# A minibinder against putative enoyl-CoA hydratase 1

The target, putative enoyl-CoA hydratase 1 from Actinomycetes: MSATGRRDGLPAVGSAVVFRKTVTEADVGLFAGITGDFAPQHTDEEYMQGRPQGRRMAHGTLVLALTSTAAARLCTEHDVTAVSYGYDRVRFIRPVFLGDTVRVEYTIASVDPERRQALAEMRATTRQGEELVLVGTHILYCYPDEDGA

The starting binder, 82 residues long: GTREEQRRRIEGVRTLQQAVDAAEDLAREFPDNYEQIISIFRSQQAQSTNPRAKTGFDSGAQIVEGIAERAAQGQDPFLRFN

Structure prediction before any mutation:
Amino acid sequence: MSATGRRDGLPAVGSAVVFRKTVTEADVGLFAGITGDFAPQHTDEEYMQGRPQGRRMAHGTLVLALTSTAAARLCTEHDVTAVSYGYDRVRFIRPVFLGDTVRVEYTIASVDPERRQALAEMRATTRQGEELVLVGTHILYCYPDEDGA
Amino acid sequence: GTREEQRRRIEGVRTLQQAVDAAEDLAREFPDNYEQIISIFRSQQAQSTNPRAKTGFDSGAQIVEGIAERAAQGQDPFLRFN
Repeated sequence: MSATGRRDGLPAVGSAVVFRKTVTEADVGLFAGITGDFAPQHTDEEYMQGRPQGRRMAHGTLVLALTSTAAARLCTEHDVTAVSYGYDRVRFIRPVFLGDTVRVEYTIASVDPERRQALAEMRATTRQGEELVLVGTHILYCYPDEDGA
Repeated sequence: GTREEQRRRIEGVRTLQQAVDAAEDLAREFPDNYEQIISIFRSQQAQSTNPRAKTGFDSGAQIVEGIAERAAQGQDPFLRFN
């Protein structure tokens, strides 16, 4: 048995991906259009000048959605076929402003072979790792390998 | 005292979820001690040789830092950003 390896469609504990993306006005506009969430916190710059944050913010759920890219990359890199089972204890710690670069760290923290689940710790930062903006747990259901041997 | 209780609860952190829980709980329980809580997280971060624990300690410190920043600006310390 591999001490650290992938096994029967389950990723190895400690497997990790880092994904970076600058959040643009186009991103926020498209996300608002897809979701219907045109709240002024995301869309009205003059409205935000009257608020403590001072600038338009990306949707918290847009930032969460960026973790899906990290999950997909991890699964592809490790030849894991999985679906998202759920998220636990997601927290939006600080705002993400238009123009910020979000760095997502996505790390497999534990695996349950009987339930076919992997728990990944999600951690997102801005300002080159200096500002924490999101934490949470992503739960993957991982299919067994076909023709398993 | 309170510093020793805070230290004991922080030094046991090993995972990101434990760090989040400790940071939020301690900040709610000790709203006059944000700087002390942050200092303990950073001390544990500096002393740890476990990379996962170091990330947890950093995350805990940053959560309390955000709480302290909002409190200093007269905002709700536990404000969430959707």

The site lay mostly on the target's strands and loops, where nonpolar I93, P95, L132 and V135 mingled with acidic E121 and basic R89, R91, R94 and R123. The binder met it with helix 2, helix 4 and its C-terminal loop.

All structures and binding outcomes described here were computed, not measured. Each mutant was made from and compared with the reference, the best design up to that point.

## The helices and loop around target I93

The first mutant combined T55S in helix 4 with F81Y in the terminal loop. T55 had rested against target R123, and F81 against target Q53, I93, R94 and P95. The modelled interaction was essentially unchanged, and the reference stayed. S55 hydrogen-bonded to target R123 and Y81 also reached target M57, but these added contacts brought no evident advantage.

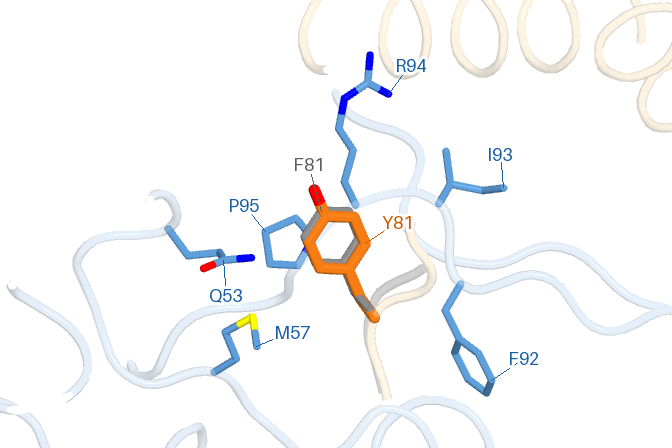
F81Y, with the old side chain gray, the new one orange, and target residues including Q53, M57 and P95 blue. Only one of the repeated predictions is pictured each time, with dashes for its possible hydrogen bonds; the text follows the consensus of the predictions, so the two can differ.

V20W enlarged a helix 2 valine that had touched target V135. This mutant underperformed in silico and was dropped. The tryptophan could not be placed reliably, so crowding against the target's strand is only a possible explanation.

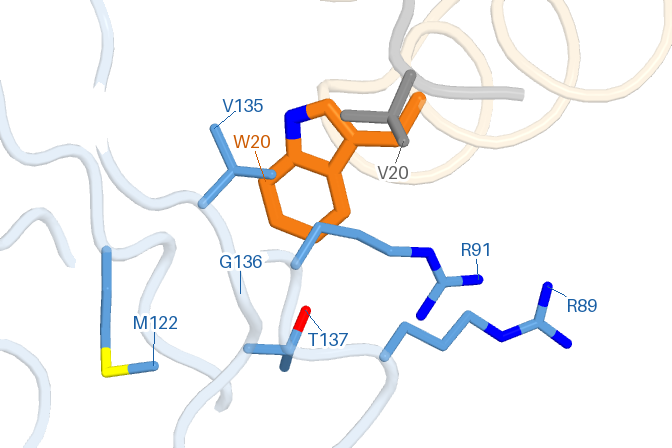
V20W near target R89, R91 and V135.

G66A added a methyl group in helix 4, where glycine had only grazed target R94. The modelled interaction got stronger, and this mutant became the reference. A66 sat against target R94, although binder Q62 lost its hydrogen bond to that arginine. Alanine probably filled a small gap, and it also favors a helix more than glycine does.

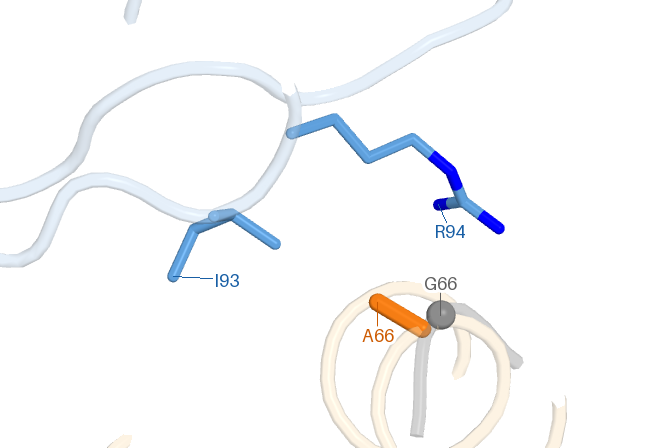
G66A beside target I93 and R94.

Next came T15N, Q62Y and A66W. Loop residue T15 had brushed target E121, Q62 in helix 4 had hydrogen-bonded to the backbone of target E130 and L132, and A66 had met target R94. The mutant underperformed badly in silico and was discarded. N15 stayed peripheral, Y62 bonded to the backbone of target G129 instead, and W66 took over binder R70's bond to the backbone of target I93. The large rings may have shifted helix 4.

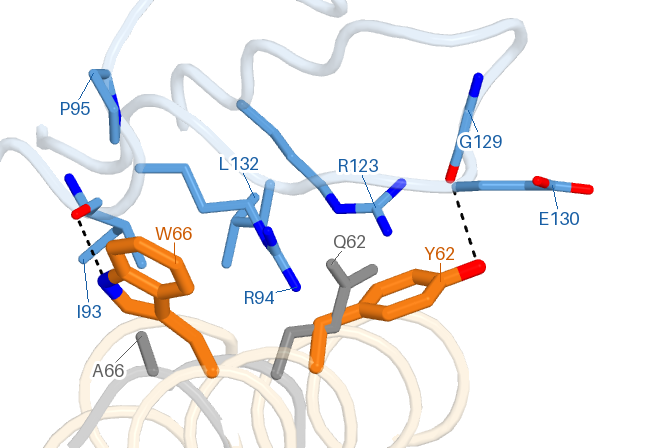
Q62Y and A66W among target I93, R94, G129 and E130.

E24V and I63F altered helices 2 and 4, respectively. E24 had formed salt bridges with target R89 and R91, while I63 had lain against target I93 and L132. The modelled interaction weakened, so neither was kept. V24 made no lasting contact, and F63 retained only target I93. Losing an acid beside arginines was a plausible cost, though the replacements were not separated.

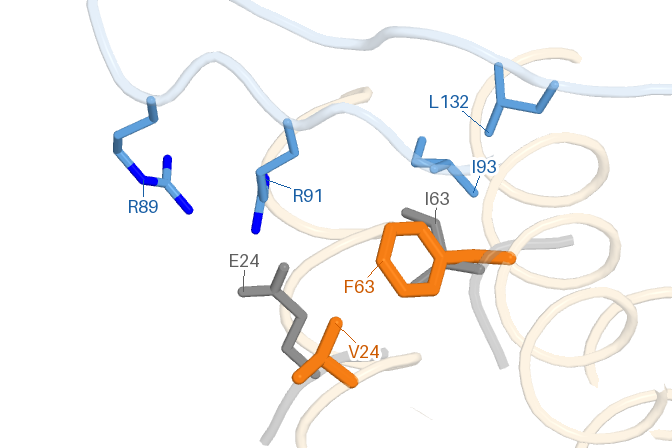
E24V and I63F with target R89, R91, I93 and L132.

## The target's arginines and their neighbors

Q17A in helix 2 was paired with R80Q in the terminal loop. Q17 had contacted target R89 and hydrogen-bonded to target T137; R80 had touched target F92, close to the positive charge of target R91. The pair outperformed the reference in silico and was carried forward. A17 made little contact, while Q80 lay against target R91 and F92 and bonded to the latter's backbone. Relief of charge repulsion probably helped, but Q17A may have contributed.

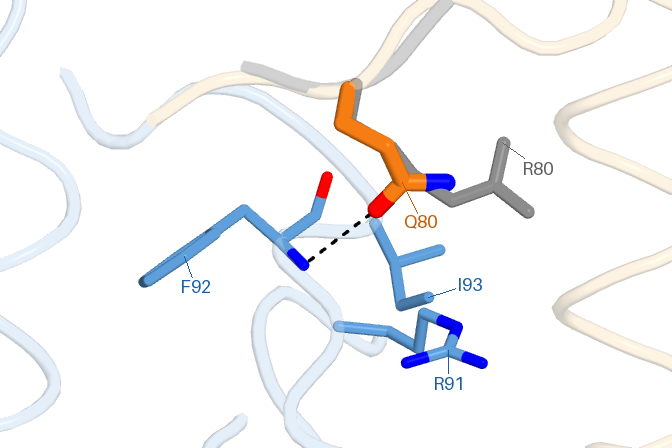
R80Q beside target R91, F92 and I93.

T55S and F81Y returned, now with R70K in helix 4. T55 had touched target R123, R70 had bonded to the backbone of target I93, and F81 had nestled between target loops. The modelled interaction strengthened, and all three entered the reference. S55 hydrogen-bonded to target R123, Y81 added contact with target F92, and K70 scarcely reached the target. The earlier tie for T55S with F81Y suggests that either R70K or the changed background mattered.

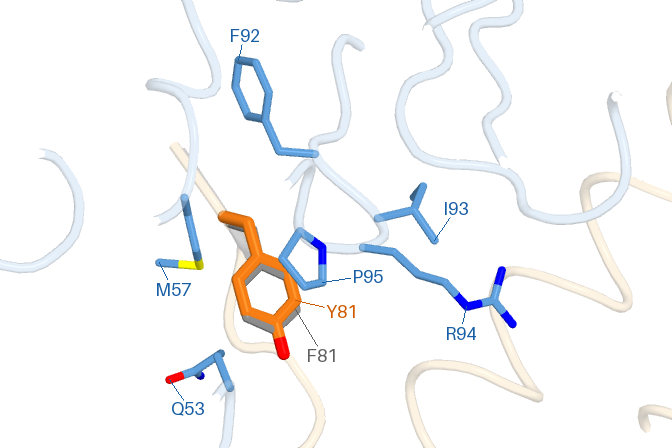
F81Y among target Q53, M57, F92 and P95.

S55Y and Y81W enlarged the serine bonded to target R123 and the tyrosine whose backbone paired with target F92. The modelled interaction became much weaker, and the reference stood. Y55 found a hydrogen bond to target E105, but W81 lost target F92 and I93, backbone bond included. The larger ring may have unseated the binder's loop, although S55Y could share the blame.

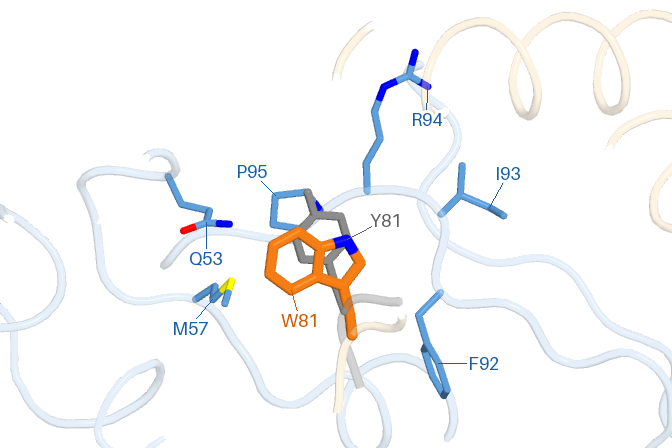
Y81W with target M57, F92, I93 and P95.

Another mutant carried L16H, R52N and A66W. L16 in helix 2 had lain against target E121 and V135, R52 in helix 4 had salt-bridged to the same glutamate, and A66 had touched target R94. It underperformed by a wide margin in silico and was set aside. H16 lost a backbone hydrogen bond to target E121, N52 offered that residue only a neutral hydrogen bond, and W66 spread over target I93 to P95. Poorer charge pairing, bulk at binder position 66, or both could account for this.

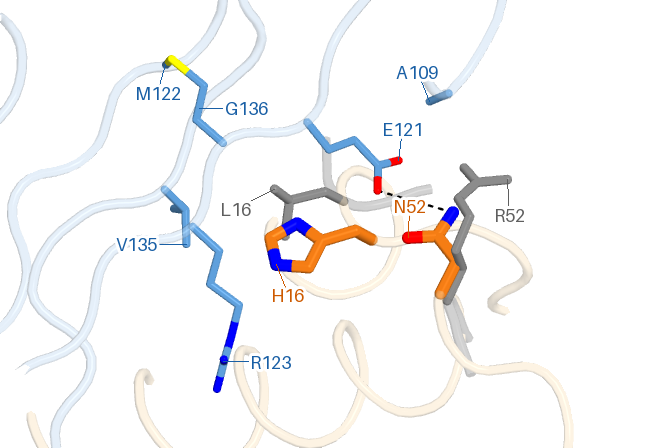
L16H and R52N around target A109, E121 and V135.

## Along the target's loops

Q75L and L79M changed the binder's terminal loop, where Q75 had leaned on target P52 and L79 had skimmed target Q53. This mutant outperformed the reference in silico and took its place. The new residues made the same contacts as the old, leaving the gain unexplained, though leucine may suit a nonpolar proline ring better than glutamine does.

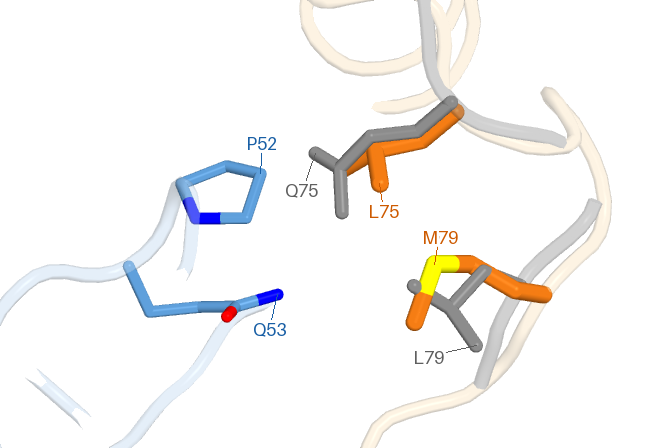
Q75L and L79M near target P52 and Q53.

A66S put a hydroxyl on the alanine beside target R94. The mutant performed about equally in silico, so alanine stayed. S66 traded that contact for a hydrogen bond to the backbone of target I93, apparently an even exchange for a similarly small side chain.

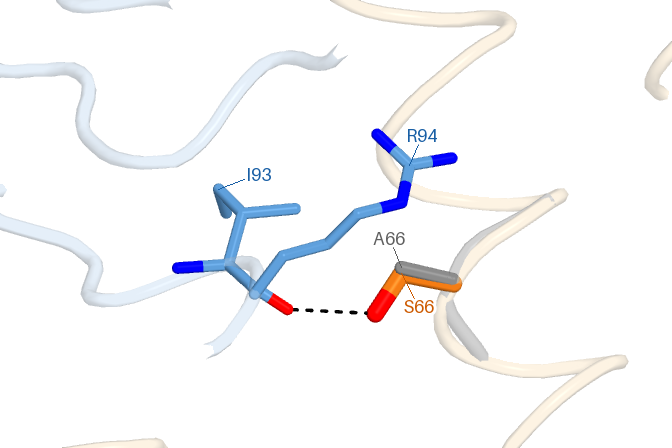
A66S next to target I93 and R94.

Q80Y and N82Q replaced residues that both touched target F92. Q80 had also bonded to its backbone, and N82 had paired backbones with target G60. The modelled interaction got weaker, and the pair was dropped. Y80 stayed against target R91 and F92, while Q82 made only glancing contacts. The loss of those hydrogen bonds may have loosened the binder's tail.

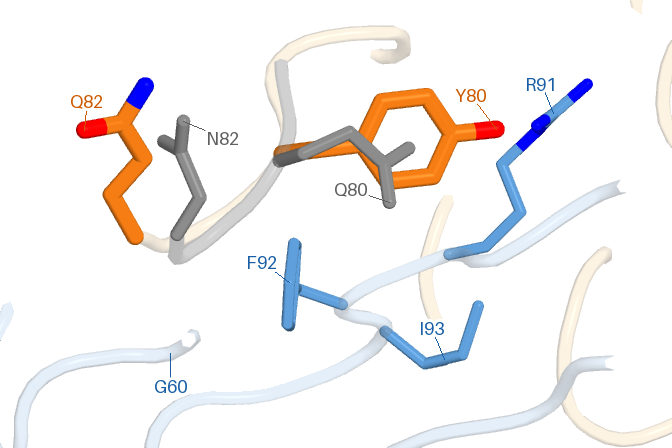
Q80Y and N82Q with target G60, R91 and F92.

E69D, Q80L and Y81F followed. E69 in helix 4 had salt-bridged to target R94, while Q80 and Y81 had both bonded to the backbone of target F92. In silico, the mutant underperformed heavily and was not kept. The shorter D69 lost steady contact, L80 hardly met the target, and F81 kept its backbone bond. The bridge from binder R52 to target E121 also vanished, so several lost polar links probably added up.

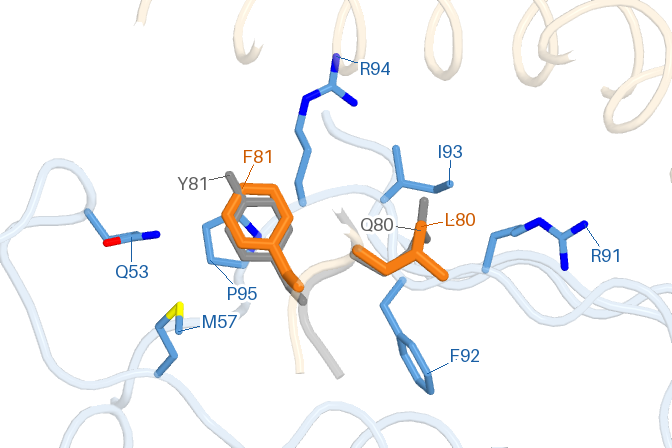
Q80L and Y81F among target R91, F92 and R94.

Y81F and N82Q were then combined, at positions whose backbones had paired with target F92 and G60, respectively. The modelled interaction held about level, leaving the reference in place. F81 preserved the tyrosine's contacts, and Q82 touched target F92 but lost the bond to target G60. This tolerance suggests that the preceding two setbacks owed more to Q80Y in one case, and to Q80L or E69D in the other.

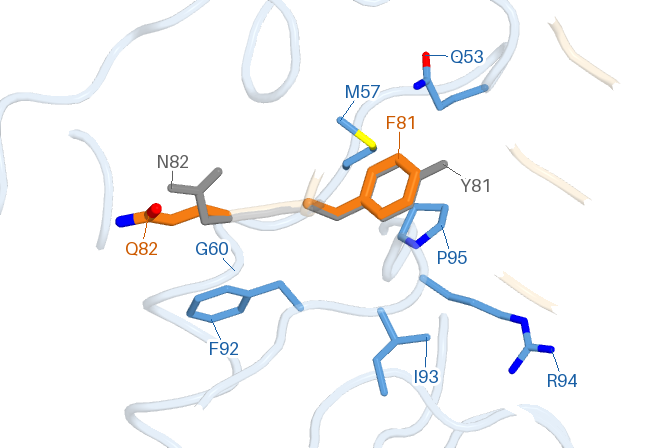
Y81F and N82Q near target M57, G60 and F92.

## Across the target's strands

Q62E put a charge on a side chain that had hydrogen-bonded to target R94 and to the backbone of target E130 and L132. The result was roughly a tie in silico, and glutamine remained. E62 formed a salt bridge with target R94 but gave up the backbone bonds, and binder S55 lost its bond to target R123. These changes may have cancelled out.

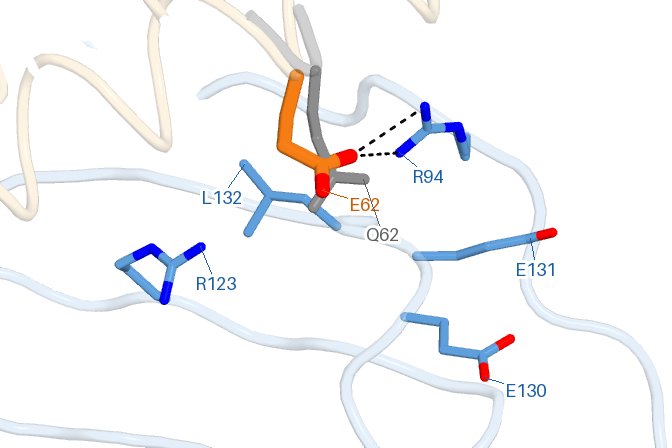
Q62E with target R94, E130 and L132.

L16K and R52W replaced the leucine against target E121 and V135 and the arginine bridged to target E121. The modelled interaction weakened sharply, and neither was retained. K16 took over the salt bridge but left target V135, while W52 lay against target G14, T107 and A109. A relocated charge pair apparently could not substitute for the original arrangement.

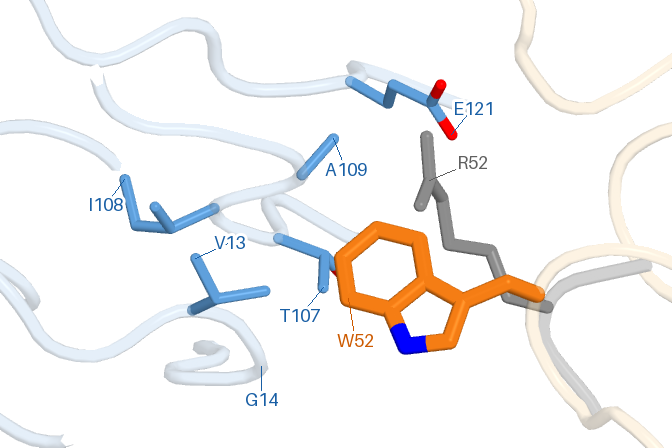
R52W near target G14, T107, A109 and E121.

## The whole interface

The best design carried Q17A, T55S, G66A, R70K, Q75L, L79M, R80Q and F81Y. It far outperformed the starting binder in silico, and its interface was predicted with confidence.

Its sequence: GTREEQRRRIEGVRTLAQAVDAAEDLAREFPDNYEQIISIFRSQQAQSTNPRAKSGFDSGAQIVEAIAEKAAQGLDPFMQYN

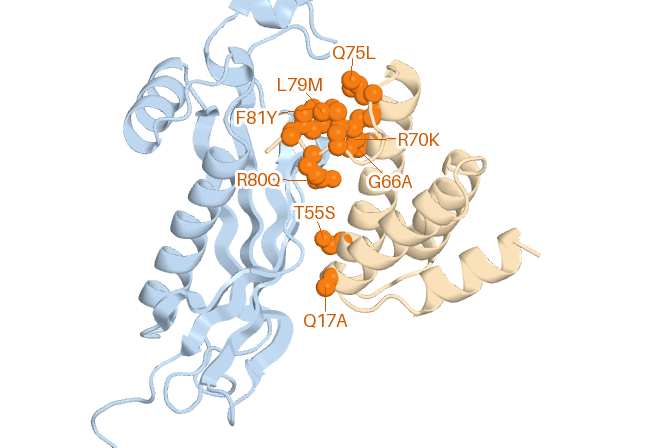
The final complex, with the target pale blue, the binder pale orange and side chains that differ from the start as orange spheres.

The predictions favor a binder that answers this target's charges: acidic D21, E24 and D58 facing target R89, R91 and R123, respectively, and E65 and E69 facing target R94. They also favor binder R52 opposite target E121, with aliphatic L16, I63 and L75 against target V135, I93 and P52. Binder position 66 did best with a small residue, alanine or serine, and position 62 accepted glutamine or glutamate. In the binder's tail, the preferred arrangement was a neutral hydrogen-bonding glutamine at 80 and tyrosine or phenylalanine at 81, both engaging the backbone of target F92.

The predictions argue against tryptophan at binder position 20. With less certainty, because these replacements came in combinations, they also disfavor a positive charge at 80, loss of the acid at 24, tryptophan at 81, and aromatic rings at 52, 55, 62, 63, 66 or 80.